The target is a DUF600 family protein from Mycobacteriaceae, or possibly one domain of it. The starting binder is a nanobody, numbered sequentially along its chain.

Target sequence: MEASVVSSVKFHLTMPDGSVKQEFAPSNQACTEFGELRELMATPEHGTWLSATLTLTREGNFSYDFNYDNKPNWGSPEPTVDAFIEDLEKYPRPESEIPEWYPRKG

Starting nanobody: QVQLQESGGGLVQPGGSLRLSCIASGRTSNVNAVGWFRQVPGKERTFVSGIFWGRGRTYYVNSVKGRFTISRDRAKNTVYLQMNSLKPEDTAVYYCAARDSLTRRVYWGQGTQVTVSS

Here is the predicted structure of the unmutated complex.
Amino acid sequence: MEASVVSSVKFHLTMPDGSVKQEFAPSNQACTEFGELRELMATPEHGTWLSATLTLTREGNFSYDFNYDNKPNWGSPEPTVDAFIEDLEKYPRPESEIPEWYPRKG
Amino acid sequence: QVQLQESGGGLVQPGGSLRLSCIASGRTSNVNAVGWFRQVPGKERTFVSGIFWGRGRTYYVNSVKGRFTISRDRAKNTVYLQMNSLKPEDTAVYYCAARDSLTRRVYWGQGTQVTVSS
């Protein structure tokens, strides 16, 4: 069911002035689809994203924000060091593209 | 093995349109998603748009939303990217990529150049 133990996906419903009215987690089906999207978006040059935020407005406009470098806010619990190592093996990046906060062996 | 061939690139003026095609061949029976990516020389390849077979869900980066449309012709085993209202910043080599749902591998095409210039 879960696409990845290290990624985080959130939905924001916003007011016309841009303020966040509501934040919610994706459904199980949406989680599966975002996991598949994460796999599709992977490249050797940049790996894949670590978190995504979908923003919706009352007018029906939406946007995606894909975060490759910043530490996501998973809440509790956070992923294990081994999960981060496994994810980097699955979706490698050049050393210069690995965030400093990213747990690694060694 | 999945082979992908992009076509439809070219030179176009700002405000113009192009339609890219990505034709898949080989062992395509488990392909369930195709994405378009673009790359400017000296920069990373970046995601542009994707389409998934299941519910037909489509994804677009913010810079192209409302201008680009991804679609699929199942009979021709082809995915299209209709690019309207083109801007100089859309200039790049465009690649398609296909995801095999069984192996979870992603396969890449060779790219097609899009140039938006006066």
């Amino acid at each position: 069911m879960e696409a990845s133990v290290v990624s985080s996906v959130k939905f924001h419903l916003t007011m016309p002035d841009g303020s966040v009215k509501q934040e919610f987690a994706p459904s199980n089906q949406a989680c599966t689809e975002f996991g598949e999207l994460r796999e599709l978006m992977a490249t050797p040059e940049h790996g894949t994203w670590l978190s995504a935020t979908l923003t919706l407005t009352r007018e029906g406009n939406f946007s995606y924000d894909f975060n490759y470098d910043n530490k996501p806010n998973w809440g509790s619990p956070e992923p294990t060091v081994d999960a981060f190592i496994e994810d980097l093996e699955k979706y490698p990046r050049p050393e210069s593209e690995i965030p400093e906060w990213y747990p690694r062996k060694g | 093995q999945v082979q992908l061939q992009e076509s439809g690139g070219g030179l176009v003026q700002p405000g113009g349109s192009l339609r890219l095609s990505c034709i898949a061949s080989g062992r395509t029976s488990n392909v369930n998603a195709v994405g378009w990516f673009r790359q400017v020389p000296g920069k990373e390849r970046t995601f542009v748009s994707g389409i998934f077979w299941g519910r037909g869900r489509t994804y677009y980066v913010n810079s192209v939303k409302g201008r680009f449309t991804i679609s699929r012709d199942r009979a021709k085993n082809t995915v299209y990217l209709q690019m309207n209202s083109l801007k100089p910043e859309d200039t790049a080599v465009y690649y398609c990529a296909a995801r095999d749902s069984l192996t979870r591998r992603v396969y890449w095409g060779q790219g097609t150049q899009v140039t938006v210039s006066s």

The nanobody lies along a target helix bearing acidic Glu33, Glu36 and Glu39 and hydrophobic Leu37, Leu40 and Met41. Binder Arg57 in CDR2 forms a salt bridge with target Glu33, while Arg99 and Arg104 in CDR3 pair with target Glu39. Binder Phe37, Phe47, Phe52 and Tyr59 cover the hydrophobic residues. The framework also reaches the following target loop, from Thr43 to His46, and a strand around target Tyr64.

All structures and binding outcomes here come from computation, not measurement. Each mutant is built on and compared with the reference, the best design so far, and its mutations are kept only if it does better.

## Mutant 1

Could G35D and G50S boost binding to the target?

Result: No, predicted binding drops sharply. Binder Gly35 in CDR1 and Gly50 in CDR2 both graze target Leu40, and the mutant has no reliable pose. Polar side chains may be costly to bury beside this leucine, though either mutation could be responsible.

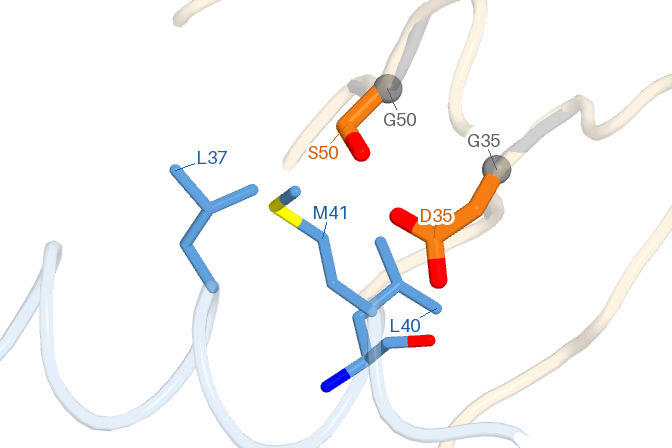
G35D and G50S are overlaid on the reference pose near target Leu37, Leu40 and Met41, with old side chains gray, new ones orange and target residues blue. Here and below, any dashes link polar atoms that lie close in one sampled model; the text goes by what most predictions agree on, which may be fewer bonds.

## Mutant 2

Is G50R harmful or helpful?

Result: Very harmful, according to the prediction. The light contact of binder Gly50 with target Leu40 gives way to an uncertain placement of the whole nanobody. The target is acidic, but this spot probably has little room for a long, charged side chain.

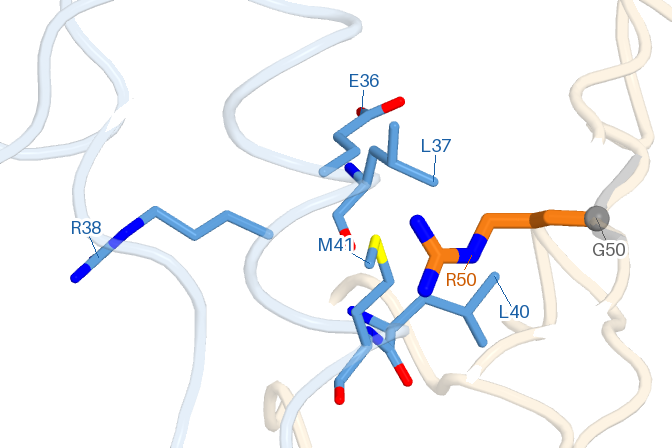
G50R is overlaid on the reference pose near target Glu36, Leu37, Leu40 and Met41.

## Mutant 3

Does binding go down after N32L and R57Q?

Result: Yes, predicted binding goes down. Binder Asn32 in CDR1 brushes target Glu36, and binder Arg57 pairs with target Glu33. No dependable pose emerges, but neither leucine nor glutamine can offer these glutamates a positive charge, and the missing salt bridge is a plausible cause.

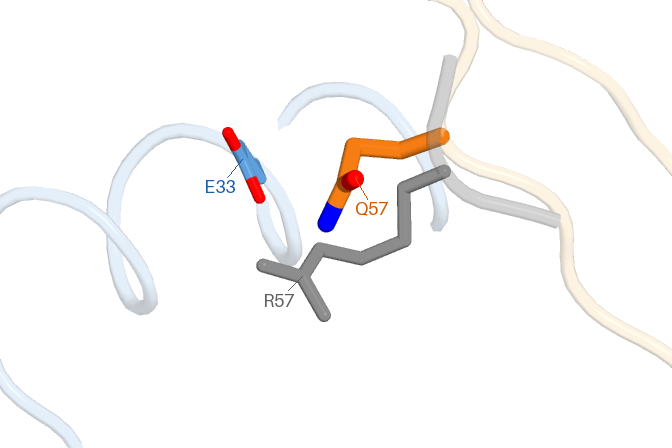
R57Q is shown beside target Glu33.

## Mutant 4

How does predicted affinity change with F52W, Y59E and R104N?

Result: It falls steeply, and the pose becomes uncertain. In the reference, binder Phe52 rests on target Glu36, Leu37 and Leu40, and binder Tyr59 on target Phe34, Leu37 and Tyr64. Adding bulk at 52, putting an acid against a hydrophobic patch and removing Arg104's partnership with target Glu39 could each hurt.

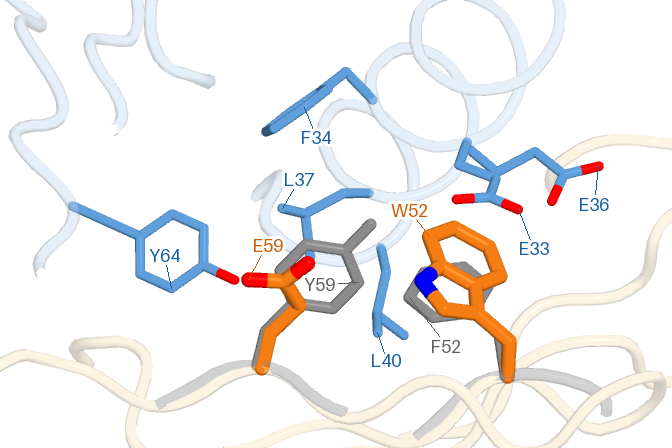
F52W and Y59E are overlaid on the reference pose near target Phe34, Glu36, Leu37, Leu40 and Tyr64.

## Mutant 5

What do G50A, F52Y and R55I mean for target engagement?

Result: Much weaker engagement is predicted, with no trustworthy pose. Binder Arg55 in CDR2 only skims target Gln29 and Glu33, while Gly50 and Phe52 lie by target Leu40. An extra methyl or hydroxyl might crowd that area. Every replacement of Gly50 has accompanied a large loss, although only arginine is tested alone.

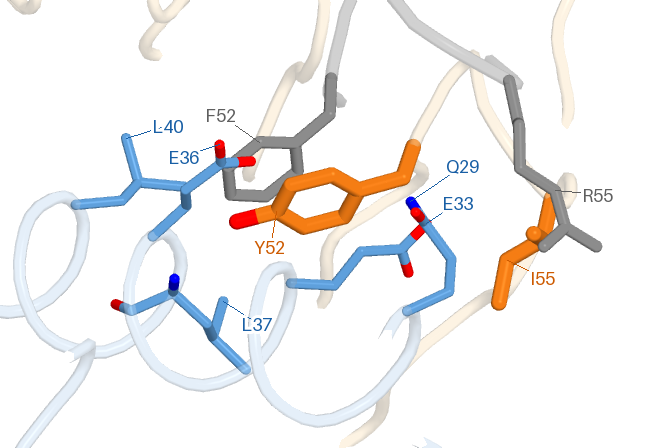
F52Y and R55I are shown with target Gln29, Glu33, Glu36, Leu37 and Leu40.

## Mutant 6

Could A33L, V34A and R55N strengthen binding?

Result: Yes, predicted binding improves, and this mutant becomes the reference. In CDR1, binder Ala33 only grazes target Leu40, whereas Leu33 nestles against target Glu36, Leu37 and Leu40. Binder Ala34, like the valine before it, hardly meets the target. Binder Asn55 turns a faint contact with target Glu33 into a hydrogen bond.

Nearby, binder Phe52 trades target Leu37 and Leu40 for Glu33, binder Phe37 reaches Leu40, and binder Asn32 hydrogen-bonds to Glu36. Leucine seems to cover the hydrophobic face well, but the credit belongs to the mutations as a group.

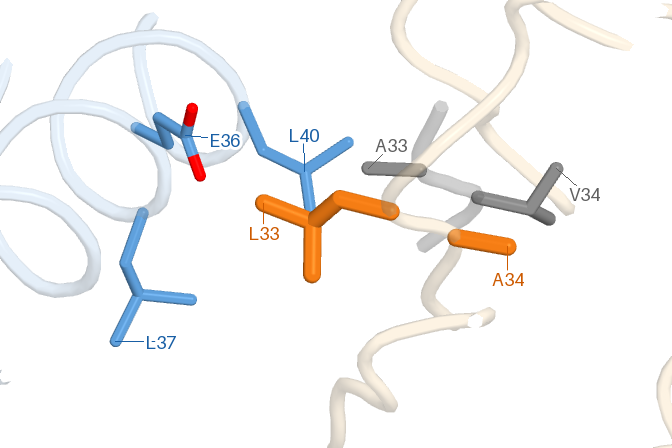
A33L and V34A are shown with target Glu36, Leu37 and Leu40.

## Mutant 7

Do T58F, Y59W and R99L help or harm?

Result: They are predicted to do great harm, leaving no credible pose. In the reference, binder Thr58 makes a backbone hydrogen bond with target Tyr64, beside the patch under binder Tyr59, and binder Arg99 bridges target Glu36 and Glu39. Larger rings may crowd the patch, and leucine cannot replace the salt bridges.

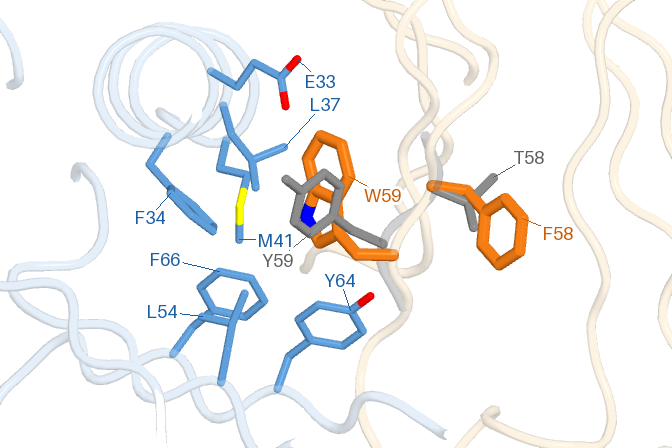
Y59W and T58F are overlaid on the reference pose near target Phe34, Leu37, Leu54, Tyr64 and Phe66.

## Mutant 8

After L33Y, N55G and Y59F, does binding weaken?

Result: Yes, greatly in the prediction, and the nanobody has no convincing placement. Tyrosine may be too large where binder Leu33 meets target Leu37 and Leu40, and glycine lacks the amide that binder Asn55 offers target Glu33. Y59F removes only a hydroxyl, but its own effect is unknown.

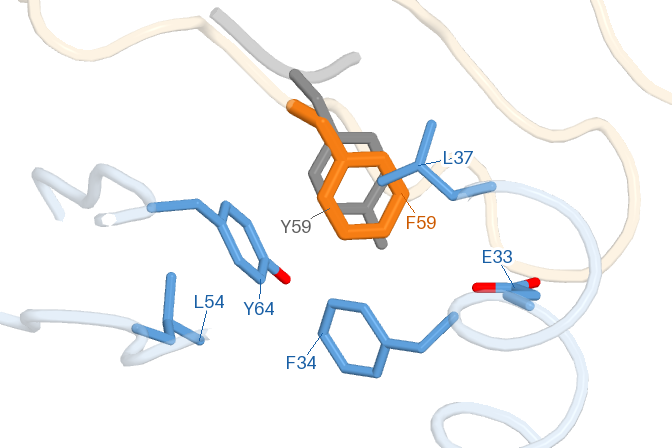
Y59F is shown with target Phe34, Leu37, Leu54 and Tyr64.

## Mutant 9

What happens to predicted affinity with N32Y, F52S and R57T?

Result: It drops a long way, with the pose unresolved. Binder Asn32, Phe52 and Arg57 hold target Glu33 and Glu36 through hydrogen bonding, packing and charge. Changing them together probably loosens the grip on this stretch of helix.

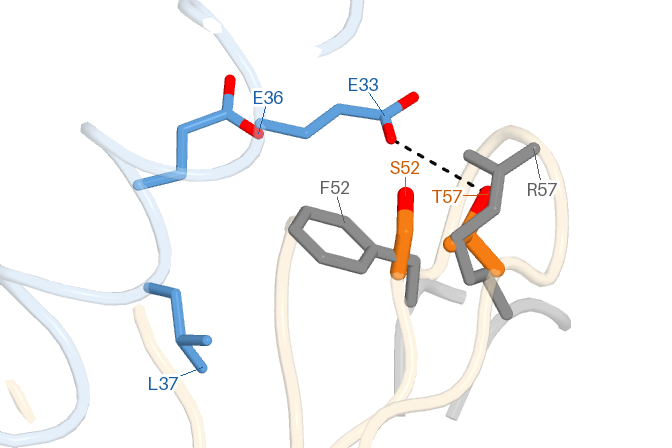
F52S and R57T are shown with target Glu33, Glu36 and Leu37.

## Mutant 10

What consequence do R57Y and R99D have for engagement?

Result: Engagement is expected to be far weaker, and no firm pose is found. Both binder arginines pair with target glutamates in the reference. Tyrosine offers target Glu33 no charge, and aspartate would probably repel target Glu36 and Glu39.

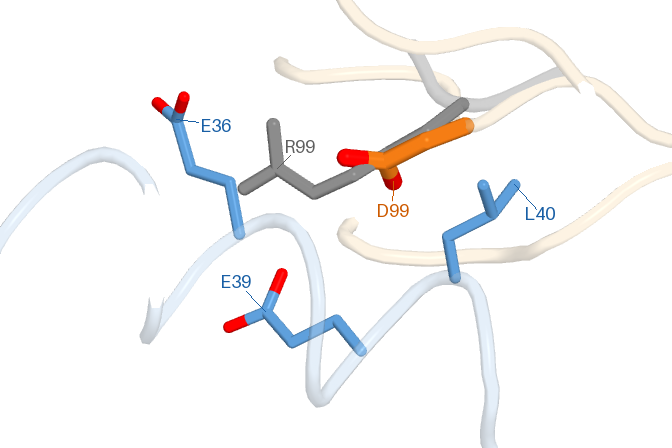
R99D is overlaid on the reference pose near target Glu36, Glu39 and Leu40.

## Mutant 11

Could A34V and N55I tighten binding?

Result: No, they reduce predicted binding. Binder Val34 makes no consistent target contact, where alanine grazes target Leu40. Binder Ile55 only brushes target Glu33, losing the hydrogen bond, and the salt bridge from binder Arg45 to target Glu45 also disappears. This suggests that position 55 suits a polar donor, though A34V may contribute.

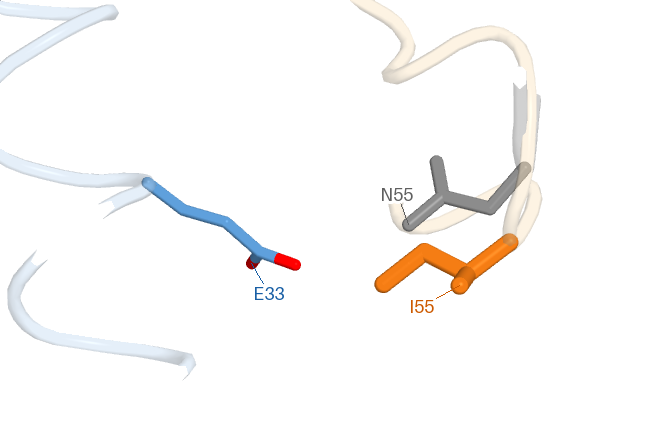
N55I is shown beside target Glu33.

## Mutant 12

Is Y59W alone harmful or helpful?

Result: Harmful, the prediction suggests. Binder Trp59 keeps tyrosine's contacts with target Phe34, Leu37 and Tyr64 and adds Leu54, while binder Lys65 leaves target Ser63. The larger ring may displace its neighbors, so extra contact need not mean a better fit. The milder loss than in mutant 7 suggests that T58F or R99L adds damage there.

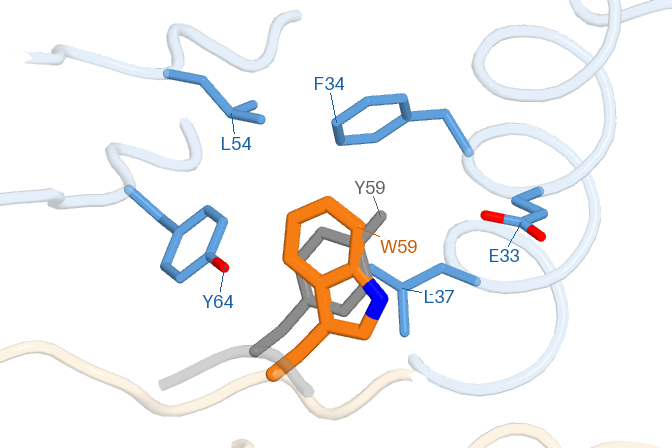
Y59W is shown with target Phe34, Leu37, Leu54 and Tyr64.

## Mutant 13

Does binding decline after R57M?

Result: Yes, predicted binding declines sharply. Binder Met57 scarcely reaches target Glu33, so both packing and salt bridge are gone. Farther away, binder Arg45 loses its pairing with target Glu45, while binder Lys65 gains contact with target Tyr64. Methionine is long and flexible but neutral, which points to charge as the important feature at 57.

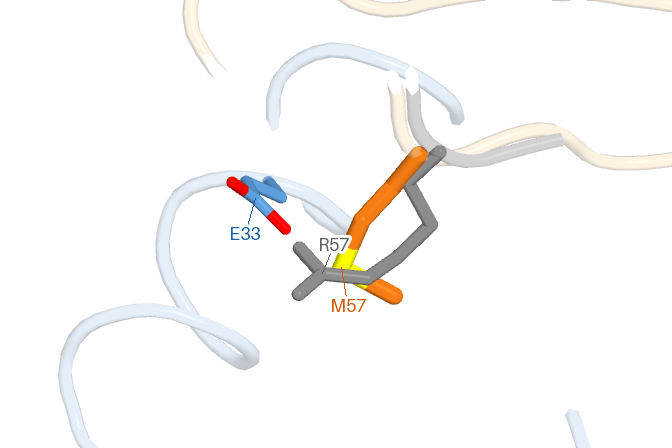
R57M is shown beside target Glu33.

## Mutant 14

How does predicted affinity respond to Y59V?

Result: It rises, making this the new reference. Binder Val59 keeps target Leu37 and Tyr64 and exchanges Phe34 for Phe66. The gain comes despite lost contacts between binder Phe52 and target Glu36, binder Asn62 and the target Tyr64 backbone, and binder Lys65 and target Ser63. Taken with Y59W, this suggests that a compact hydrophobic side chain fits the patch better than a large ring.

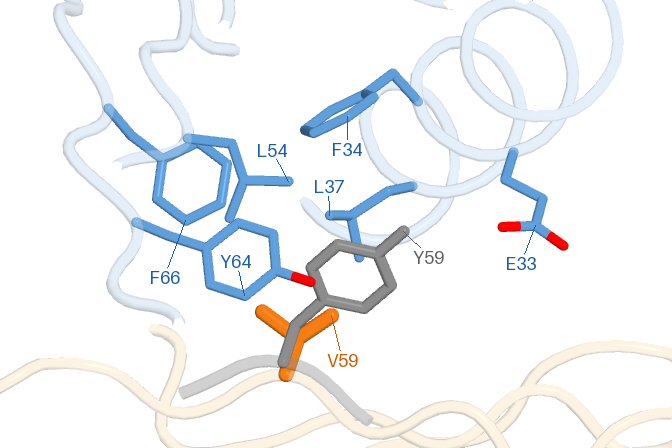
Y59V is shown with target Phe34, Leu37, Tyr64 and Phe66.

## Mutant 15

How would A34V, F52R and V59Y affect engagement?

Result: Predicted engagement stays about level, so the reference is unchanged. Like phenylalanine, binder Arg52 lies against target Glu33, but it adds a hydrogen bond to that residue's backbone and a salt bridge to target Glu36. Binder Tyr59 gives up target Phe66, and Val34 still only skims target Leu40. Binder Asn55 loses its hydrogen bond to target Glu33, as does binder Glu44 with target His46. The new charge pair may offset these losses and the return to tyrosine.

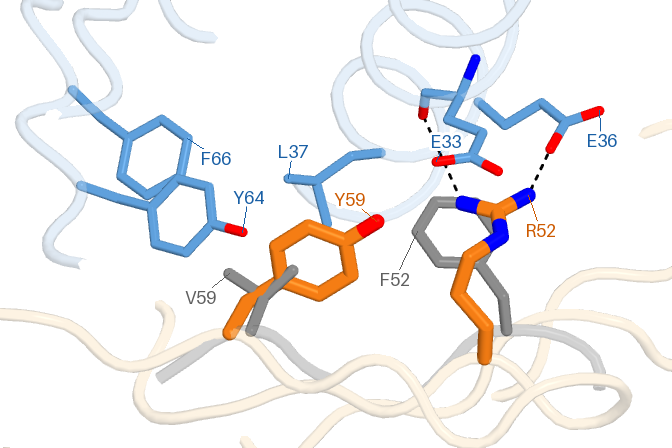
V59Y and F52R are shown with target Glu33, Glu36, Leu37, Tyr64 and Phe66.

## Mutant 16

Could R57K and A97V boost binding?

Result: Yes, predicted binding increases, and both mutations are kept. Binder Lys57 preserves the packing and salt bridge with target Glu33. In CDR3, binder Val97 sits against target Leu40, which alanine only grazes. Binder Phe37 shifts from target Leu40 to Thr43, and binder Phe47 leaves target Leu37. Valine's fuller packing may explain the gain, but neither mutation is tested alone.

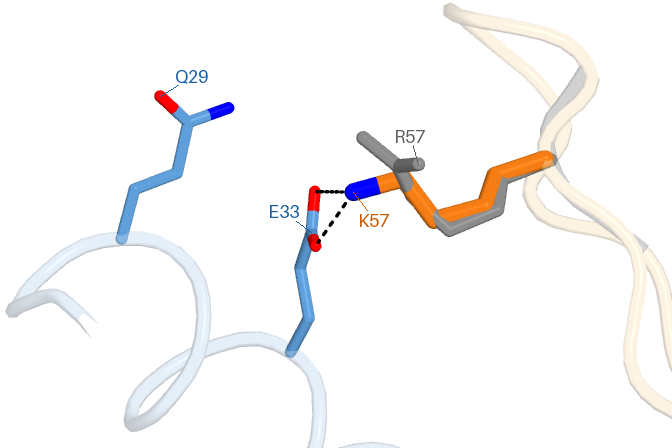
R57K is shown with target Gln29 and Glu33.

## What the predictions favor

The best design is mutant 16, carrying A33L, V34A, R55N, R57K, Y59V and A97V. Its predicted binding is far better than the start's, with moderate confidence in the modelled interface.

Final nanobody: QVQLQESGGGLVQPGGSLRLSCIASGRTSNVNLAGWFRQVPGKERTFVSGIFWGNGKTVYVNSVKGRFTISRDRAKNTVYLQMNSLKPEDTAVYYCVARDSLTRRVYWGQGTQVTVSS

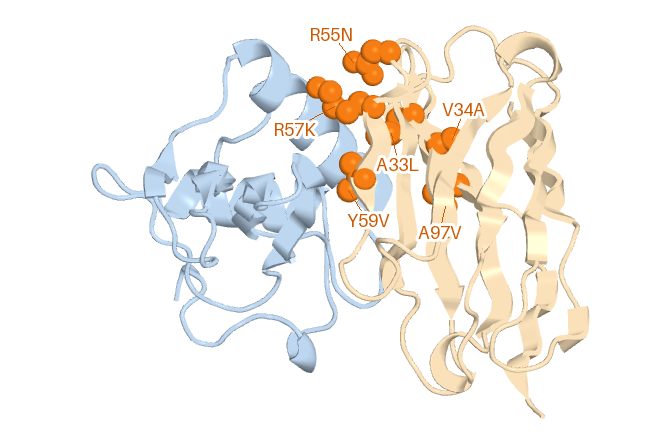
The final complex shows the target in pale blue and the binder in pale orange, with side chains that differ from the start as orange spheres.

The predictions favor positive and polar partners for the target's glutamates. Target Glu33 is served by lysine or arginine at binder 57 and asparagine at 55. Target Glu36 and Glu39 are served by binder Asn32, Arg99 and Arg104, though these are only ever changed alongside other positions.

The hydrophobic surface appears to suit modest aliphatic side chains: binder Leu33 on target Leu37 and Leu40, Val97 on Leu40, and Val59 on Leu37, Tyr64 and Phe66. Binder framework residues Phe37, Phe47, Glu44, Arg45 and Trp108 hold the target from Met41 to His46, but are never varied.

The clearest things to avoid are arginine at binder 50, tryptophan at 59 and a neutral side chain at 57. With less certainty, the predictions also favor keeping binder Gly35 and Gly50 and keeping acids away from binder 59 and 99.